Client: The target is a polymerase nucleotidyl transferase domain-containing protein from Alphaproteobacteria.

Target sequence: MNRFIGSQEEFLTDHASYFLDKKSLYLEIKKSIAEETNFPLSMIRICGSAYWGKSFKEGRAFTPGVSDLDVAIIDANAYVKLMSETRTITKGFTDLTQFPAYGNSVDRFKEYAIKKGIIITSMMPRTKTKKILDKASHTISRKYIEHFSKISFLIYDTEISFTDKQAPAFKKFNEEKI

Starting minibinder: MESLPERLLRVAKEAAEDRDDPEEIRVINIYRILYNFRPDIGGDSEEAKKLRELFKEISSKLSPGQIEKLKEKIR

Predicted starting complex, target first:
Amino acid sequence: MNRFIGSQEEFLTDHASYFLDKKSLYLEIKKSIAEETNFPLSMIRICGSAYWGKSFKEGRAFTPGVSDLDVAIIDANAYVKLMSETRTITKGFTDLTQFPAYGNSVDRFKEYAIKKGIIITSMMPRTKTKKILDKASHTISRKYIEHFSKISFLIYDTEISFTDKQAPAFKKFNEEKI
Amino acid sequence: MESLPERLLRVAKEAAEDRDDPEEIRVINIYRILYNFRPDIGGDSEEAKKLRELFKEISSKLSPGQIEKLKEKIR
Repeated sequence: MNRFIGSQEEFLTDHASYFLDKKSLYLEIKKSIAEETNFPLSMIRICGSAYWGKSFKEGRAFTPGVSDLDVAIIDANAYVKLMSETRTITKGFTDLTQFPAYGNSVDRFKEYAIKKGIIITSMMPRTKTKKILDKASHTISRKYIEHFSKISFLIYDTEISFTDKQAPAFKKFNEEKI
Repeated sequence: MESLPERLLRVAKEAAEDRDDPEEIRVINIYRILYNFRPDIGGDSEEAKKLRELFKEISSKLSPGQIEKLKEKIR
């Protein structure tokens, strides 16, 4: 069975486990993200532990008030824009001093962007768009502090990049259902 | 109506009282909350003062190396 087709079917509906009994809150949060970031509402997806109910990487439930809300922006134009801004601020990756002072931020950024079509915004330099995303995270998190403490934005160049990234969690989720 | 510091103090207390988590995890969870909202705990209210004291106490339970790793993972 092609696992990627199953993952694509899973994400045809727009839902998240944590918000199943809080549908108006779910819609409010997505709308706030669209408003604060100016990305189209249709390109914004909730994923990660809020989506599944737990983190399969860490083995922990989504913890209200503590956990990050993982948000996917699935938009080729956003991907190109952020890559262009990163190339500019780093002078074509010749000046790496603008990357976060994490040990492997440059390598992680390049690996995901090049191999997977995914921009991990916590690993990128503070470009104009990065600043907007950070402000949106803080502004929205202040409104919903009982639910999450931060928004983590990942930018996907295509829907295929998004569904491919979700496939391991989808597999683990189905294995645990049985 | 609850102020932001009042709401934050309640969320931090709930994280501190979660008996399903080991104490080390509870300390880490409280650090994450207070670090993410550190711009918001700087006021003069009684609750903001309590939150700053709590942040100092929680930070003292973590080594500088643990704090740097948490800052790398906090998004």

Consultant: All the structures and binding effects I describe are computed predictions, not laboratory measurements.

Client: What does R7→Y do in the binder's first helix?

Consultant: It is predicted to diminish binding sharply. R7 forms a salt bridge with the target's E146, hydrogen-bonds to the K143 backbone and rests against I145. Tyrosine has no positive charge to pair with E146, which may be part of the problem, but its placement is too uncertain to describe. The starting design remains our template, the best so far.

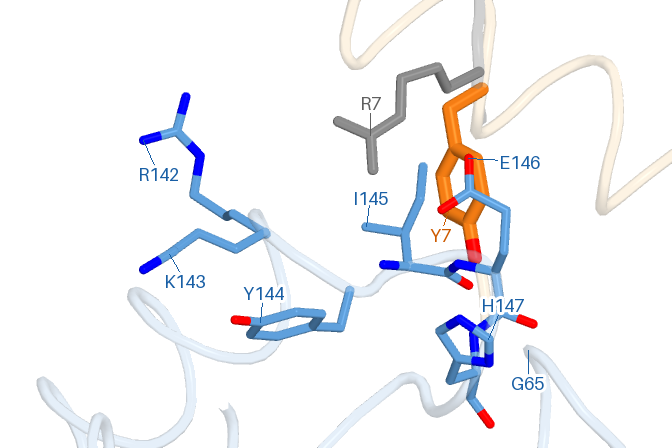
The binder's R7→Y near target K143, I145 and E146, with the old side chain gray, the new one orange and target residues blue. Each close-up shows one of several predicted models, with close polar atoms joined by dashes; some don't hold up in repeat predictions, and the text doesn't count them.

Client: And V11→Y, one turn along that helix?

Consultant: This design is predicted to bind much more weakly, with no reliable docking arrangement. V11 nestles against the target's G65, I145 and E146, and a space that suits valine is probably too cramped for a large ring. We keep V11.

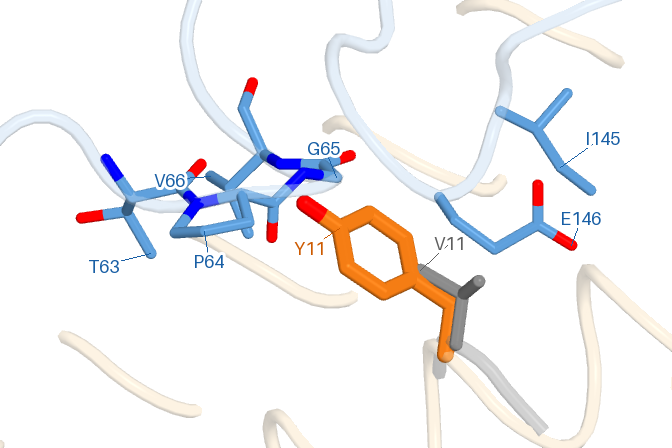
V11→Y beside target G65, I145 and E146.

Client: How about R32→S, D40→I and R75→H together?

Consultant: They are predicted to diminish binding greatly. In the second helix, R32 pairs with the target's D68, while D40 pairs with R142 and hydrogen-bonds to H138. Serine and isoleucine cannot make those salt bridges. At the binder's end, R75 bonds to target K150 through its backbone. With no trustworthy new pose, I cannot apportion the loss, and all three edits are dropped.

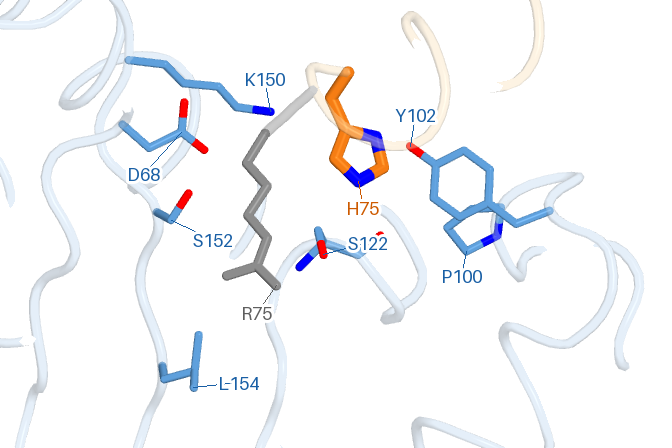
R75→H with target Y102, S122 and K150.

Client: What about R7→K, which keeps the charge?

Consultant: It is predicted to bind more weakly, though the loss is smaller than with tyrosine. Its contacts are again uncertain. Charge alone seems insufficient: arginine's longer reach and branched tip may let it engage the target's E146 and K143 backbone at once. R7 stays.

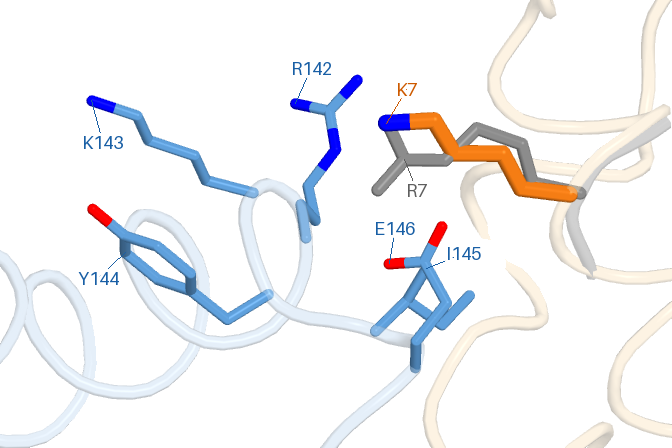
R7→K near target K143, I145 and E146.

Client: What happens with F37→L in the second helix?

Consultant: The edit is predicted to diminish binding severely, leaving no dependable pose. F37 lies across the target's S141, R142, I145 and S149. Leucine is also hydrophobic, but presumably cannot cover that patch as a broad, flat ring does. The template is unchanged.

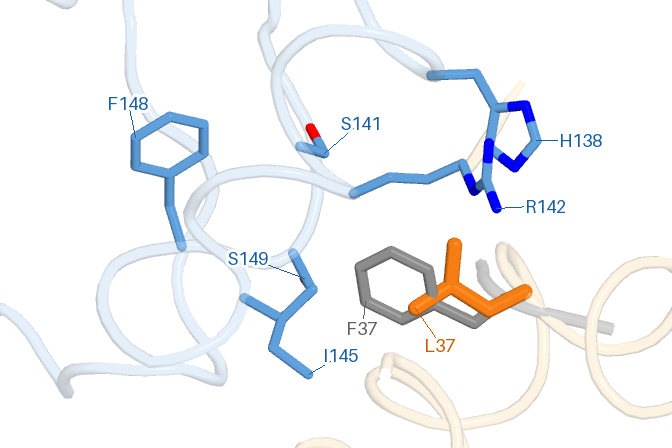
F37→L facing target S141, R142, I145 and S149.

Client: And E72→H, in the fourth helix?

Consultant: That is predicted to boost binding. Both glutamate and histidine lean against the target's Y102, so the contacts alone don't explain the gain. A ring may simply be a better neighbour for tyrosine than a carboxylate is. H72 joins the template.

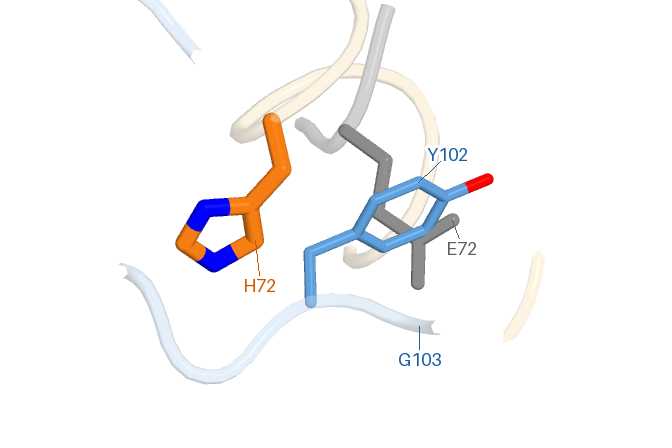
E72→H next to target Y102 and G103.

Client: What does N29→E do in the second helix?

Consultant: The design is predicted to bind far more weakly. N29 sits against the target's V66, and glutamate would bring extra length and a negative charge to that nonpolar side chain. This could be the cost, although the new pose is too doubtful to tell. We retain N29.

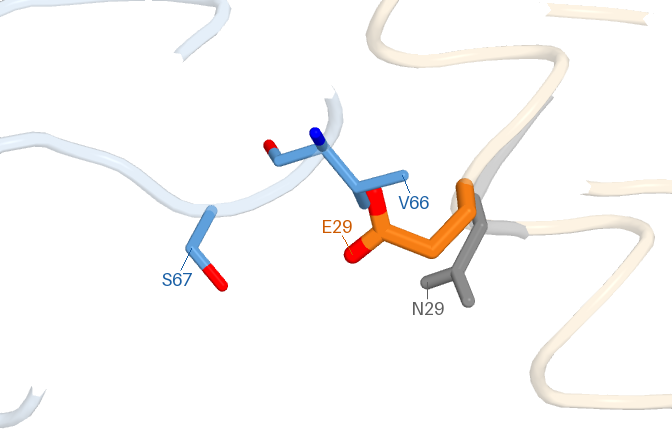
N29→E near target V66 and S67.

Client: How does A15→L fare in the first helix?

Consultant: Predicted binding is about the same. Alanine only grazes the target's V66, whereas leucine settles against it. However, the binder's V11 loses contact with target G65 and I145, so one contact seems to be traded for others. The template keeps A15.

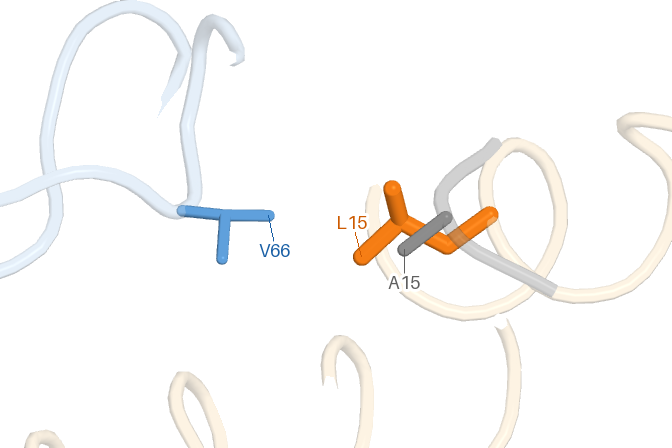
A15→L beside target V66.

Client: And L4→F, near the start of that helix?

Consultant: This one is predicted to bind much more tightly. Phenylalanine meets the same target residues as leucine, R142 and I145, but its ring probably covers them better and may interact favorably with arginine's positive charge. The binder's F37 also gains contact with target H138, while its N36 gives up a hydrogen bond to S149 and its packing against S149 and K150. F4 is carried forward.

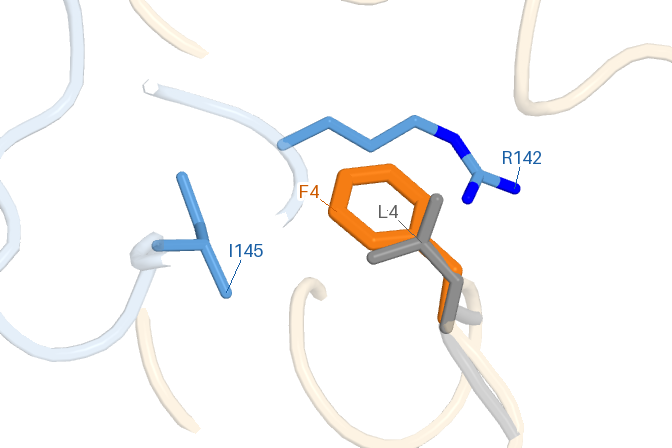
L4→F against target R142 and I145.

Client: What about I33→V in the second helix?

Consultant: It makes essentially no difference to predicted binding. Valine preserves isoleucine's contact with the target's V66 and also touches S149. Either branched hydrophobic side chain appears adequate, and I33 stays.

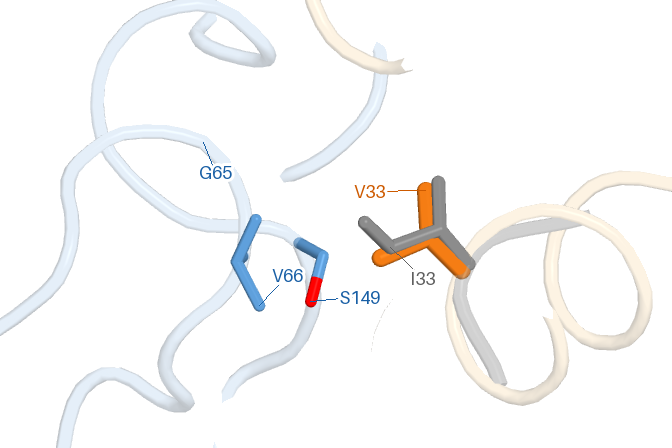
I33→V with target G65, V66 and S149.

Client: Suppose we combine N29→D, F37→H and K69→G?

Consultant: The combination is predicted to diminish binding heavily, and its position on the target is unresolved. Aspartate puts a charge where N29 meets target V66, and histidine replaces the ring covering H138, S141, R142 and I145. The binder's K69 has no lasting target contact, but glycine could loosen the fourth helix. Any of these might contribute, and none is kept.

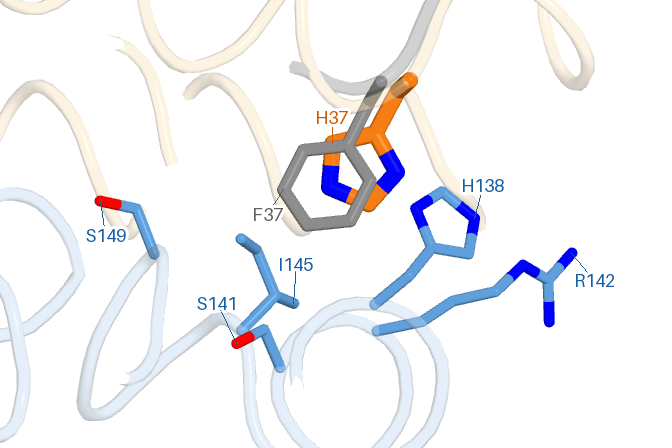
F37→H near target H138, S141, R142 and I145.

Client: And F37→H by itself?

Consultant: It is predicted to bind more weakly, though less drastically so than the trio. Histidine still touches the target's S141 and I145 and adds a hydrogen bond to the S149 backbone, but loses H138 and R142. The binder's N36 shifts its hydrogen bond from that backbone to the S149 side chain and regains target K150. As with leucine, a smaller side chain seems unable to replace phenylalanine's coverage, so F37 remains.

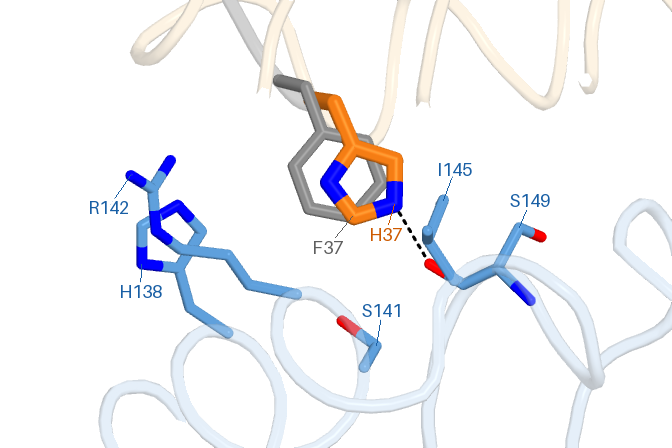
F37→H with target S141, R142, I145 and S149.

Client: What comes of E6→Q, I30→T and R32→K?

Consultant: Together they are predicted to boost binding. Binder positions 6 and 30 make no persistent target contact before or after. K32 keeps arginine's salt bridge with the target's D68, and also lies against V66 and hydrogen-bonds to its backbone. Elsewhere in the binder, D40 gains packing against target R142, N36 moves to the S149 side chain and touches K150, and F37 loses H138. This design alone cannot assign the credit, and all three edits enter the template.

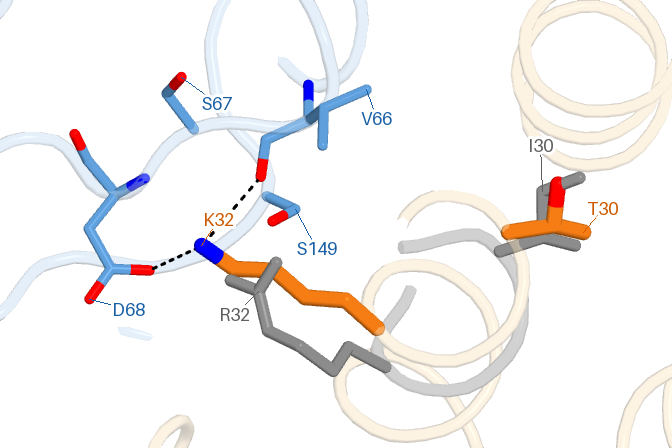
R32→K and I30→T near target V66, D68 and S149.

Client: What if we apply only K32→R to that template?

Consultant: That is predicted to diminish binding. Arginine holds both the salt bridge to target D68 and the hydrogen bond to the V66 backbone, but no longer packs against V66. The binder's D40 also loses its packing against target R142. This isolates a benefit from lysine, perhaps because its slimmer tip lets it lie closer to V66. It leaves open whether Q6 or T30 helps. We keep K32.

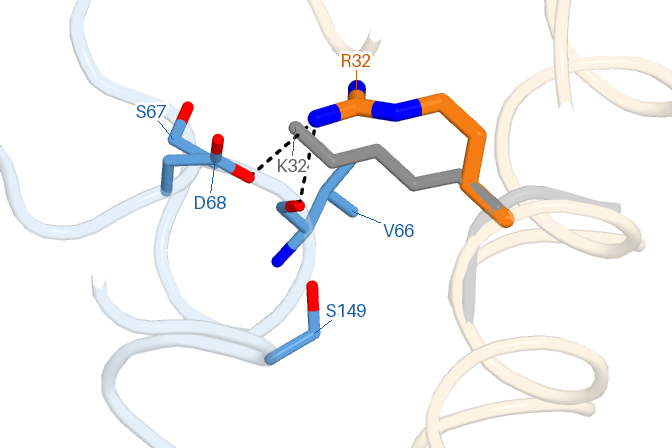
K32→R beside target V66 and D68.

Client: How about D40→A?

Consultant: The design is predicted to bind much more weakly. Alanine hardly reaches the target's R142, so the salt bridge and the hydrogen bond to H138 both vanish. The binder's N36 slips to the S149 backbone and leaves target K150, while its K73 gains a backbone hydrogen bond to K150. That evidently does not replace aspartate's grip, and D40 stays.

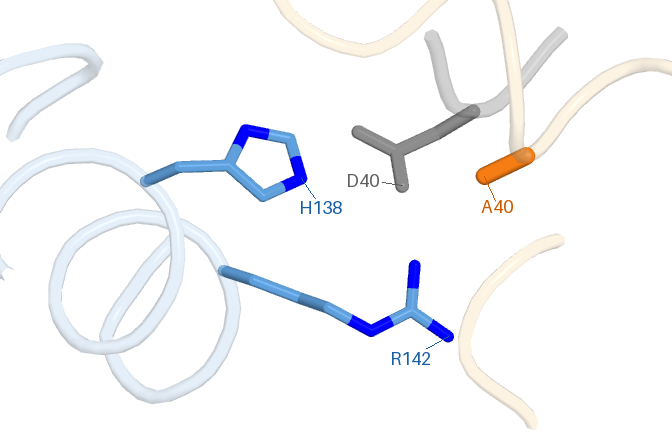
D40→A facing target H138 and R142.

Client: And D21→F, N29→D and F37→H together?

Consultant: They are predicted to diminish binding steeply, with no credible pose. The binder's loop residue D21 pairs with target R60 in the starting design but has no stable contact in this template. N29→D again puts charge by target V66, and F37→H disturbs the patch around I145. Only the histidine has a separately predicted cost, so I cannot divide the loss. None is adopted.

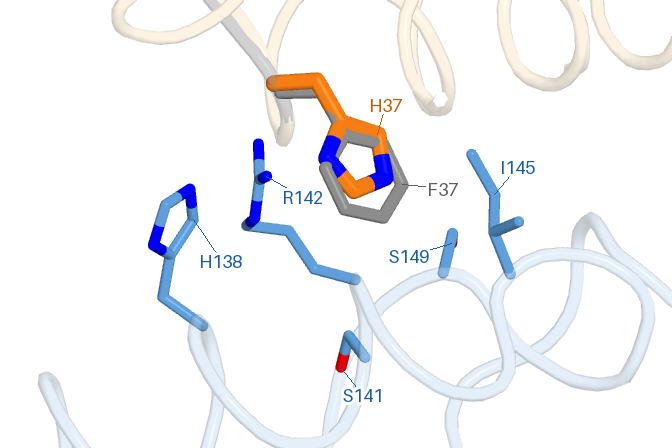
F37→H near target S141, R142, I145 and S149.

Client: Which design is best overall?

Consultant: The one carrying L4→F, E6→Q, I30→T, R32→K and E72→H. It is predicted to bind much more tightly than the start, and its interface is modelled with confidence.

Final sequence: MESFPQRLLRVAKEAAEDRDDPEEIRVINTYKILYNFRPDIGGDSEEAKKLRELFKEISSKLSPGQIEKLKHKIR

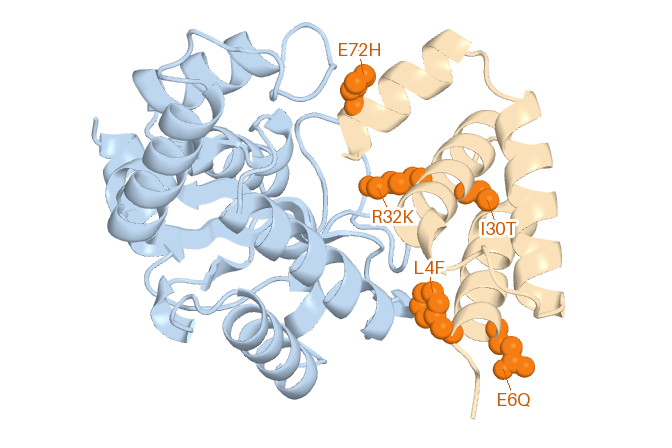
The whole final complex, with the target pale blue, the binder pale orange and side chains that differ from the start as orange spheres.

Client: So what does this target want from a binder?

Consultant: The predictions favor phenylalanines at binder positions 4 and 37 covering the target's R142 and I145, with L8 and a compact V11 also against I145. Around that patch they favor specific charged partners: arginine at 7 for target E146, which the binder's R10 also pairs with, aspartate at 40 for R142 and H138, and lysine at 32 for D68 and V66. Target V66 also suits a neutral asparagine at binder position 29 and isoleucine or valine at 33, while target Y102 prefers histidine to glutamate at 72.

The predictions argue against a bulky ring at binder position 11, glutamate at 29, smaller side chains at 37 and removing the acid at 40. Even swapping arginine and lysine needs care, since position 7 favors one and position 32 the other.